A tryptophan on the last strand of the target, an ABM domain-containing protein from Stachybotrys, is the landmark of this site. Nearby lie acidic loops and a helix that mixes greasy side chains with carboxylates.

Target sequence: MPVTEYALMQLRDSYDELDFLEVVMQCQEAQDDWVRLNQPHTMHTSSMANLSTIYIDKSHPRHLLITAPWDSPEAHGEWIKSEDNQHAFANLSQFLAHGPHSTVLFHLEHIGTHQQLQDEFDGESHVNVCRMTVKSSQKQEVEKVYRTLQEDVYKKNTRPRIWAGWRIETSGDEEDIVIFWSSKVAEEQLTDLLALSDQKDRRSVSWIV

Starting minibinder, 77 residues: MLSAELRELIAEQQFILKKELRPDLSSLRQQGDKNREIRKEKLEPALESFQRRWATIVDQFDEMDEMREAELDDEDD

Predicted structure:
């Protein structure tokens, strides 16, 4: 089942920003090279683009957000276990904070037919992201509200400019939905959807590469 | 919704834009080698310019796609 990686990592309070950007770009290229060699159909719809899209939440403490499409969680796991990933991550880790909650990694199943998040936000320098927790009994209602919103946003834009997915690593009677939307989407349009949960992690992120 | 060919062209333009970013970063390192704060102050405008150029490219492709769809509608007779 195709999925979208959601990797949120806390950054250190102080680091050389030029060194950071160069390492991030190197890690992204290493991933692209590995995927082209080992999982070539994953790059099918983005042959010249990078697999991952990388954002920064500039709020304190800063966070790095990485999203990327994978054929499955297991396919992503093959990259994570690879020597190329271990080398790339060793370089990236010098910029990361340490702690029990400094890294969040899970996978999203897209709500709808379009699978690649990056296609929705091409040209956007700022994107809103919200992870919400709801009861499993609310899942159908949340999805219905989201789909209505998606249709309304799409009618007003050349691109949909909104994307959402359900976290696949579920536990108990709770579900997590992650919603991305363009800063061009009017805030009042999100009100009904966001009101469905009082457990939210909302961020404004800046695309870097 | 953009066609697969148009999305591939957009991806090609982003690739080119990122290739152009690398020498800009190298230049910033050479210019600001002695003062981290000056490097930081110059890096932010460079990234904003990179982002604006990307947004402009995407807007141009969106306009081309809108014109193409309008032409297809006009040929319905």
């Amino acid at each position: 089942m195709p999925v979208t990686e959601y990797a949120l990592m806390q950054l250190r309070d102080s680091y050389d920003e030029l060194d950071f950007l160069e390492v991030v770009m190197q890690c992204q290229e290493a991933q692209d090279d590995w995927v082209r060699l080992n999982q070539p159909h994953t790059m099918h719809t983005s042959s010249m683009a990078n697999l991952s899209t990388i954002y920064i939440d500039k709020s304190h403490p800063r966070h790095l957000l990485i999203t990327a499409p994978w054929d499955s969680p297991e396919a992503h796991g093959e990259w994570i276990k690879s020597e190329d990933n271990q080398h790339a991550f060793a370089n990236l880790s010098q910029f990361l904070a340490h702690g029990p909650h400094s890294t969040v990694l899970f996978h999203l199943e897209h709500i709808g037919t379009h699978q690649q998040l990056q296609d929705e936000f091409d040209g956007e320098s700022h994107v809103n992201v919200c992870r919400m927790t709801v009861k499993s009994s609310q899942k159908q209602e949340v999805e219905k509200v989201y789909r209505t919103l998606q249709e309304d946003v799409y009618k007003k834009n050349t691109r949909p400019r909104i994307w959402a997915g359900w976290r696949i690593e579920t536990s108990g009677d709770e579900e997590d939905i992650v919603i991305f939307w363009s800063s061009k989407v009017a805030e009042e349009q999100l009100t009904d959807l966001l009101a469905l949960s009082d457990q939210k992690d909302r961020r404004s992120v800046s695309w870097i590469v | 919704m953009l066609s697969a060919e148009l999305r591939e062209l957009i991806a090609e333009q982003q690739f080119i834009l990122k290739k152009e970013l690398r020498p800009d970063l190298s230049s910033l390192r050479q210019q600001g080698d002695k003062n981290r704060e000056i490097r930081k102050e110059k890096l932010e405008p460079a990234l904003e310019s990179f982002q604006r150029r990307w947004a402009t490219i995407v807007d141009q492709f969106d306009e081309m796609d809108e014109m193409r769809e309008a032409e297809l509608d006009d040929e319905d007779d």

The binder's first helix runs past target Met48, Met25 and Leu18, while its second covers target Trp207. Each mutant is compared with the reference, the best design so far. All structures, and every gain, loss or tie reported here, are computed rather than measured.

## Mutant 1

With Glu12Gln, Arg29Phe and Val58Ile in the binder, predicted affinity falls sharply. No reliable pose emerges. Binder Arg29 ordinarily forms salt bridges with target Asp19 and Glu22, which phenylalanine cannot do. That is a plausible cause, though the edits beside target Met48 and Asp122 may contribute.

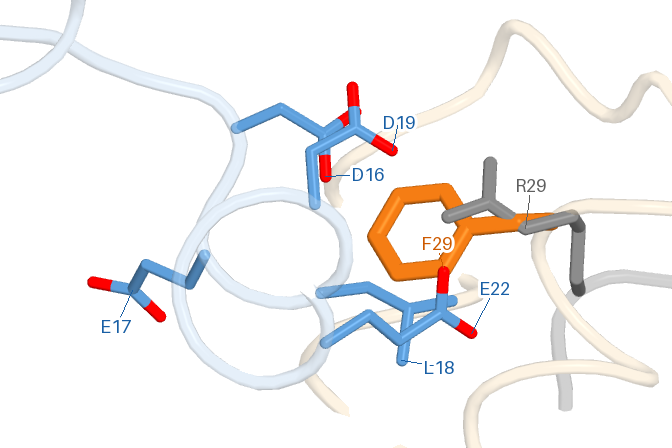
Arg29Phe overlaid on the reference pose near target Leu18, Asp19 and Glu22, with the old side chain gray, the new orange and target residues blue. Here and below, any dashes link polar atoms that lie close in one sampled model; the text goes by what most predictions agree on, which may be fewer bonds.

## Mutant 2

Leu28Ile, Thr56Gly and Asp77Asn are together expected to enhance affinity greatly. None of the original residues holds a steady contact, and afterwards only binder Ile28 grazes target Leu18. The contacts do not explain so large a gain. All three edits enter the reference.

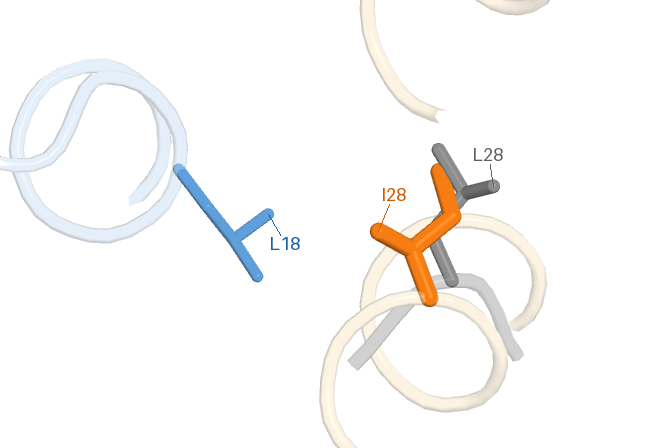
Leu28Ile beside target Leu18.

## Mutant 3

Lys18Trp, Arg39Tyr and Gln51Thr bring a steep fall in predicted affinity. The binder cannot be placed with confidence. In the reference, its Lys18 hydrogen-bonds to target Gln28 and Asn50, Arg39 pairs with target Asp16, and Gln51 bonds to the backbone of target Trp207. Bulky rings and a short threonine probably cannot reproduce these polar links.

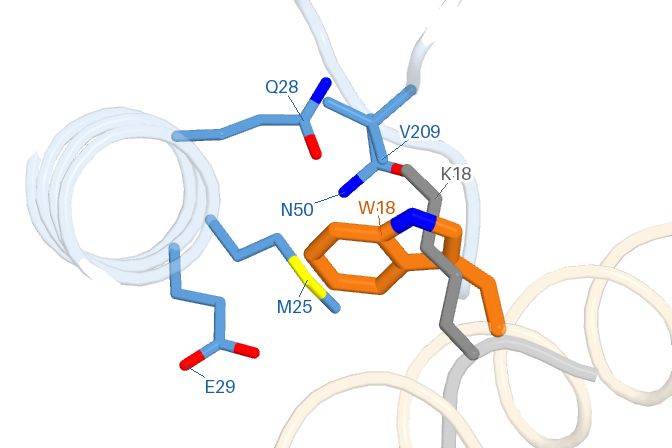
Lys18Trp overlaid on the reference pose near target Gln28, Asn50 and Val209.

## Mutant 4

Combining Met1Tyr, Phe50Val and Trp54Tyr is expected to reduce affinity greatly. The pose shifts. Binder Tyr1 keeps target Pro160 but trades Tyr154 for Gln115, and binder Tyr54 retains its neighbours while adding a hydrogen bond to target Asp122. Binder Val50 loses the phenylalanine's contact with target Trp207, suggesting that valine is too short.

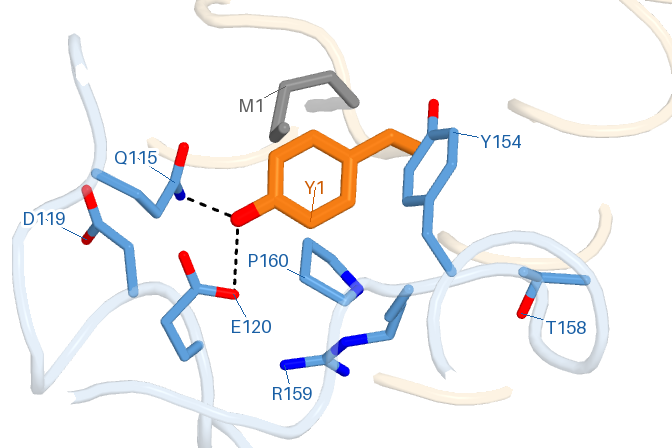
Met1Tyr near target Gln115, Tyr154 and Pro160.

## Mutant 5

For Glu8His, Gln14Asp and Leu25Trp, predicted affinity falls a long way. The modelled placement becomes uncertain. Binder Leu25 normally nestles against target Leu18 and Leu21, where tryptophan may be too large. Binder Glu8's hydrogen bond to target Ser47 is also at stake, and Asp14 adds negative charge facing an acidic site.

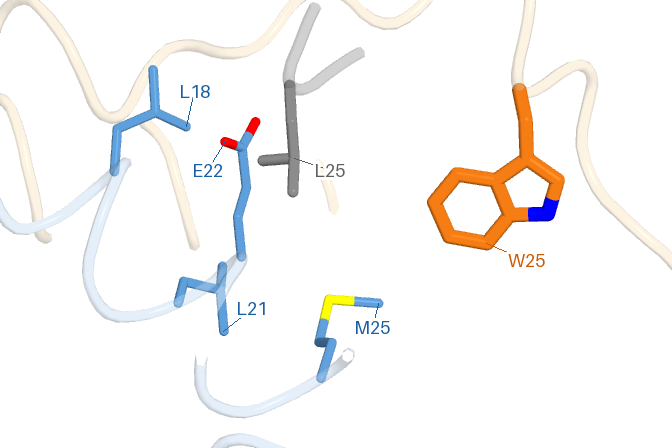
Leu25Trp overlaid on the reference pose near target Leu18, Leu21 and Met25.

## Mutant 6

Glu12Phe, Arg29Tyr and Phe50Val are expected to reduce affinity severely. There is no dependable pose to inspect. A ring again replaces the binder's charged partner for target Asp19 and Glu22, valine again replaces a ring against target Trp207, and the side chain on target Met48 changes too. Any could be responsible.

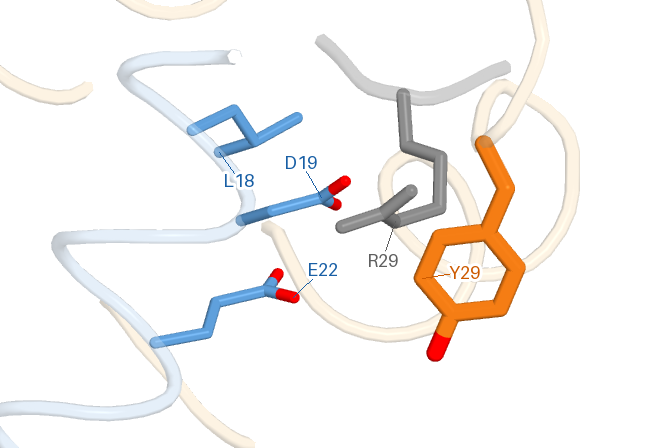
Arg29Tyr overlaid on the reference pose near target Leu18, Asp19 and Glu22.

## Mutant 7

After Met1Gly, Glu12Arg and Arg36Lys, predicted affinity falls heavily. Binder Gly1 gives up target Tyr154 and Pro160, while Arg12 still rests on target Met48. Binder Lys36 loses the arginine's hydrogen bond to target Ser14 and only brushes Asp16. The reach and shape of the guanidinium group may matter here beyond its charge.

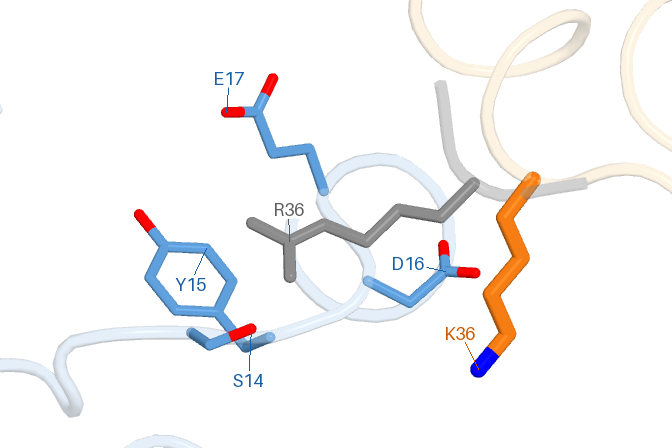
Arg36Lys near target Ser14 and Asp16.

## Mutant 8

Ala11Met, Leu43Ile and Phe50Val produce a large fall in predicted affinity. No convincing pose remains. Binder Ala11 sits against target Ala49, perhaps leaving no room for methionine, and isoleucine moves the branch point of the side chain covering target Glu17 and Leu18. The recurring Phe50Val clouds both readings.

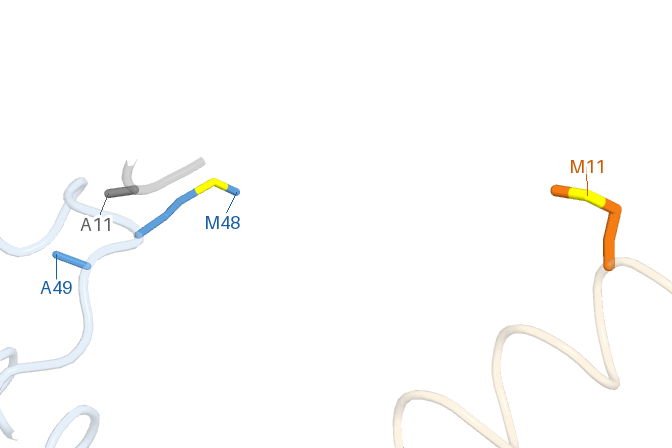
Ala11Met overlaid on the reference pose near target Met48 and Ala49.

## Mutant 9

Lys18Gly, Asp59Lys and Asp62Glu are expected to reduce affinity markedly. The binder's position is unresolved. Its Asp59 has no steady partner to lose, and Glu62 preserves the charge that pairs with target Arg159. Glycine is the likelier culprit, removing the side chain that reaches target Gln28, Asn50 and Val209 and possibly loosening the helix.

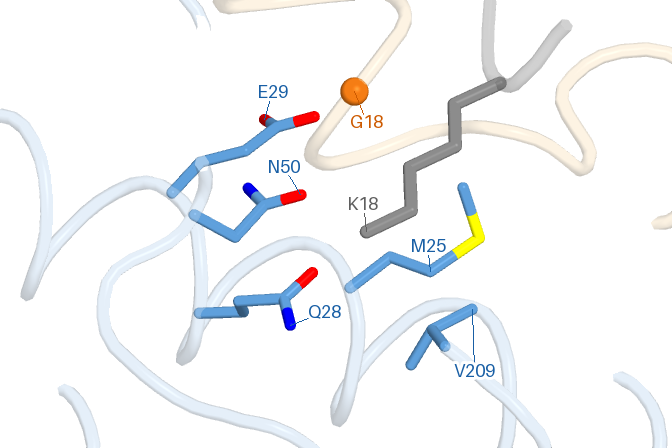
Lys18Gly overlaid on the reference pose near target Gln28, Asn50 and Val209.

## Mutant 10

Predicted affinity under Ile10Lys, Ala11Pro and Arg36Asn falls far below the reference. The model settles on no trustworthy pose. Proline may kink the binder's first helix where it meets target Ala49, and asparagine is probably too short to replace arginine against target Ser14 and Asp16. Binder Ile10 has only glancing contacts to lose.

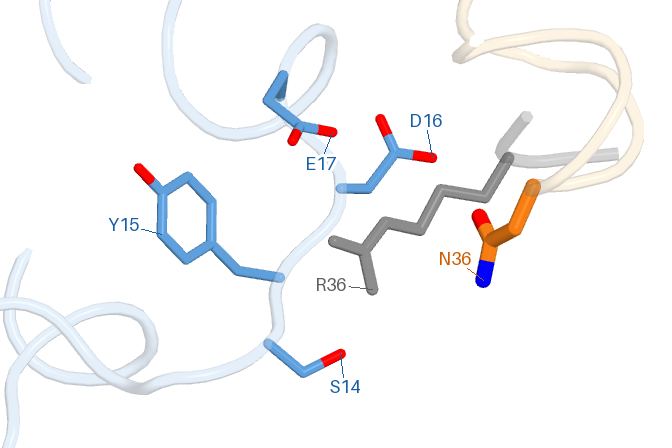
Arg36Asn overlaid on the reference pose near target Ser14 and Asp16.

## Mutant 11

With Pro23Gln, Trp54Phe and Asp76Thr, predicted affinity rises. Binder Phe54 covers target Asp122, Gly123 and Trp207 as tryptophan did, and the other two positions stay off the interface. Elsewhere, binder Met1 gains a backbone hydrogen bond with target Thr158, Leu25 reaches target Glu22, and Lys40 forms a salt bridge with target Glu17. A smaller ring or a helix freed of proline might improve the seating, but neither is tested alone. All three edits are carried forward.

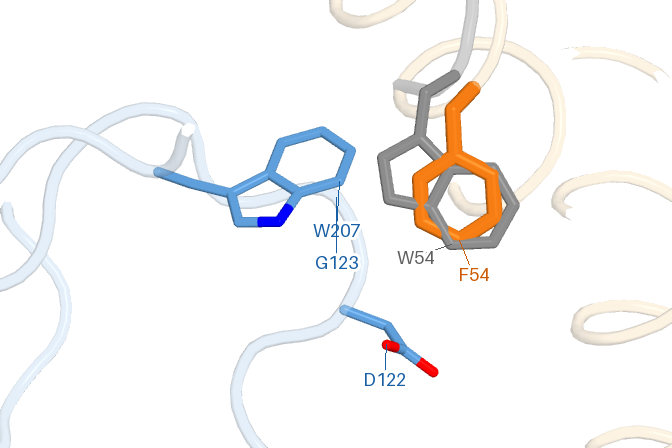
Trp54Phe beside target Asp122, Gly123 and Trp207.

## Mutant 12

Met1Gly, Gln14Lys and Arg52Asp leave predicted affinity about level. Binder Gly1 loses target Tyr154, Thr158 and Pro160, and Lys18 slips off target Val209. Binder Lys14 makes only light contacts and Asp52 no steady ones. Met1 therefore seems dispensable here, which points to the other edits in mutant 7. The reference stands.

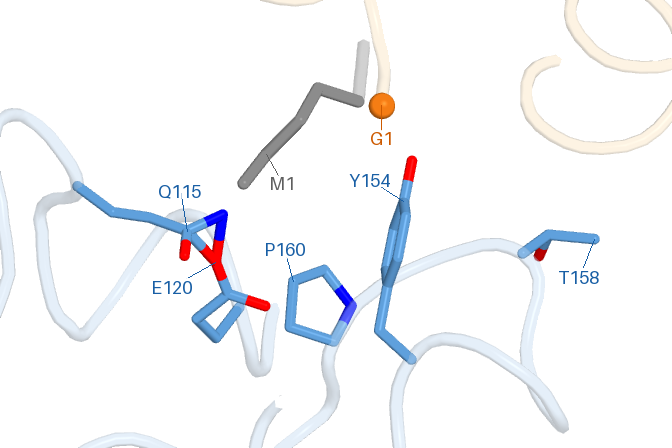
Met1Gly near target Tyr154, Thr158 and Pro160.

## Mutant 13

Met1Gly, Lys18Gly and Leu43Thr are expected to reduce affinity drastically. No credible pose is found. Since Met1Gly was just tolerated, suspicion falls on deleting the binder lysine's hydrogen bonds, or on putting a small polar threonine against target Leu18.

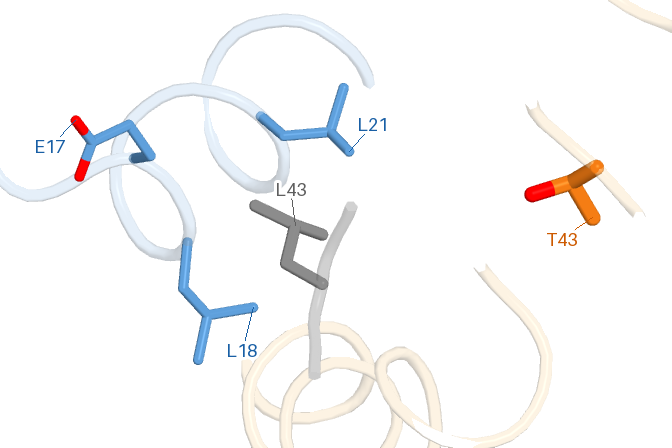
Leu43Thr overlaid on the reference pose near target Glu17, Leu18 and Leu21.

## Mutant 14

For Leu43Phe, Leu47Phe and Phe54Ala, predicted affinity falls. Both new rings keep the leucines' contacts, and binder Phe43 adds target Leu21, but Ala54 retains only target Trp207, losing Asp122 and Gly123. Binder Arg7 also loses its salt bridge to target Asp119, and Arg29 and Lys40 pack less closely. New contacts, including binder Asp59 with target Lys184, apparently do not compensate.

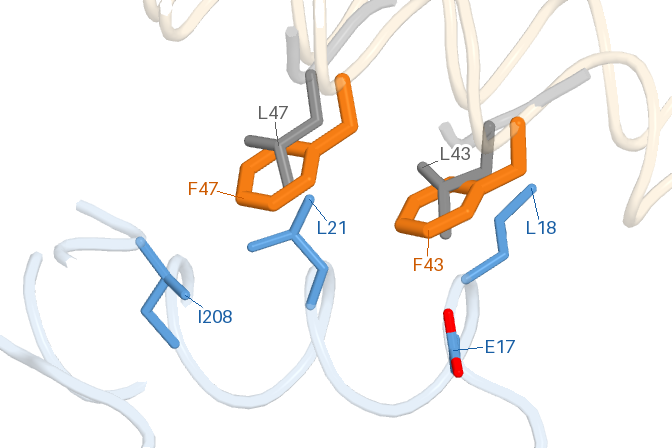
Leu43Phe and Leu47Phe near target Leu18, Leu21 and Ile208.

## Mutant 15

Glu8Asp, Arg39Glu and Lys40Asn are expected to change affinity little. Binder Asp8 sheds only faint contacts, but Asn40 loses the salt bridge to target Glu17, and Glu39 puts a like charge beside target Asp16. Binder Arg36 now pairs with that aspartate, perhaps cushioning the loss. The edits are not kept.

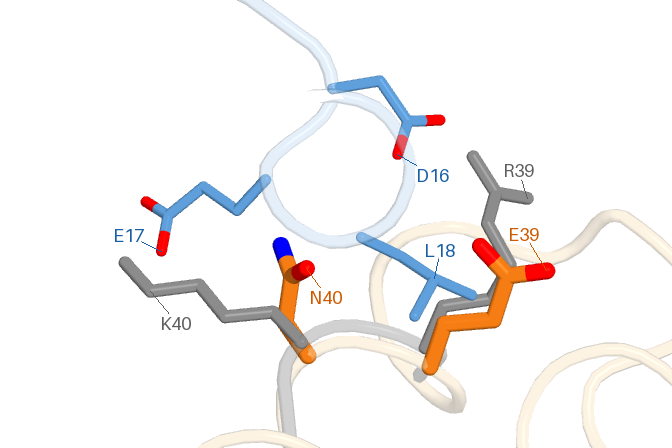
Arg39Glu and Lys40Asn near target Asp16, Glu17 and Leu18.

## Mutant 16

With Leu2Ala, Phe15Gln and Leu25Gln, predicted affinity holds roughly steady. Binder Ala2 drops a slight contact with target Arg159. Binder Gln15 stays on target Met48 and adds hydrogen bonds to its backbone and to Asn50, while Gln25 keeps all the leucine's neighbours, suggesting that size matters more there than greasiness. Gains and losses elsewhere seem to cancel, and the reference is unchanged.

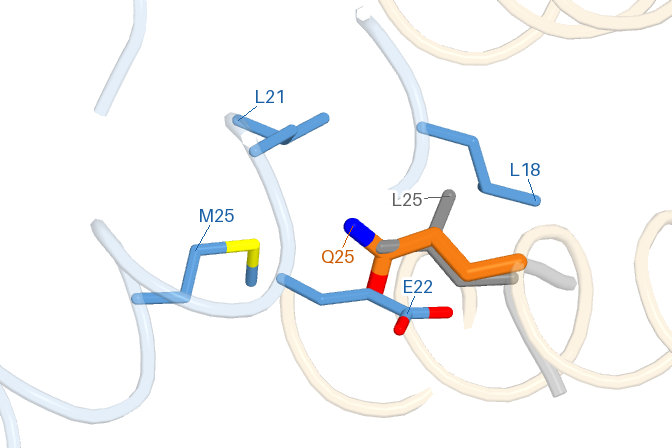
Leu25Gln near target Leu18, Leu21 and Glu22.

## The design and the site

The best design overall is mutant 11, carrying Pro23Gln, Leu28Ile, Trp54Phe, Thr56Gly, Asp76Thr and Asp77Asn. Its interface is confidently modelled, and its predicted affinity is far above that of the start.

Final sequence: MLSAELRELIAEQQFILKKELRQDLSSIRQQGDKNREIRKEKLEPALESFQRRFAGIVDQFDEMDEMREAELDDETN

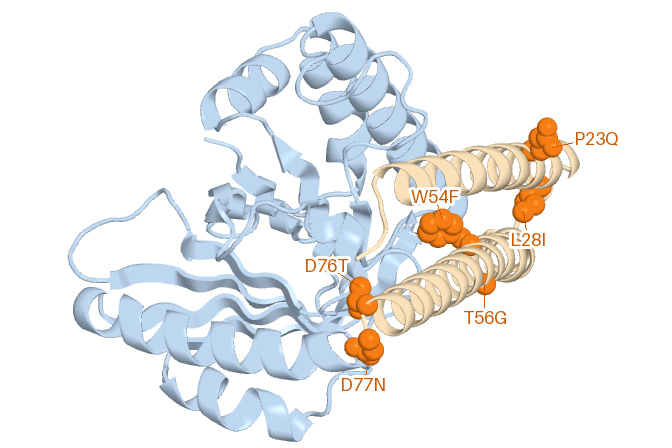
The final complex, with the target pale blue, the binder pale orange and side chains that differ from the start as orange spheres.

Because edits always come in groups, each preference is an inference. Around target Trp207, the predictions favor phenylalanine at binder positions 50 and 54, with Gln51 bonding to the strand's backbone. Along the target helix, they favor leucine at binder 43 and 47 and a medium-sized side chain, leucine or glutamine, at 25. Binder position 11 does best kept small.

On the polar side, the predictions favor binder Lys18 for target Gln28 and Asn50, Arg29 for target Asp19 and Glu22, and Arg36 for target Ser14 and Asp16. Binder Arg7 and Arg22, never edited, add salt bridges to target Asp119 and Glu29. Binder positions 1, 15, 39 and 40 appear more forgiving.

The predictions argue against shrinking the rings over target Trp207 to valine or alanine, replacing binder Lys18, Arg29 or Arg36, and putting bulk at binder 11 or 25 or proline within the first helix.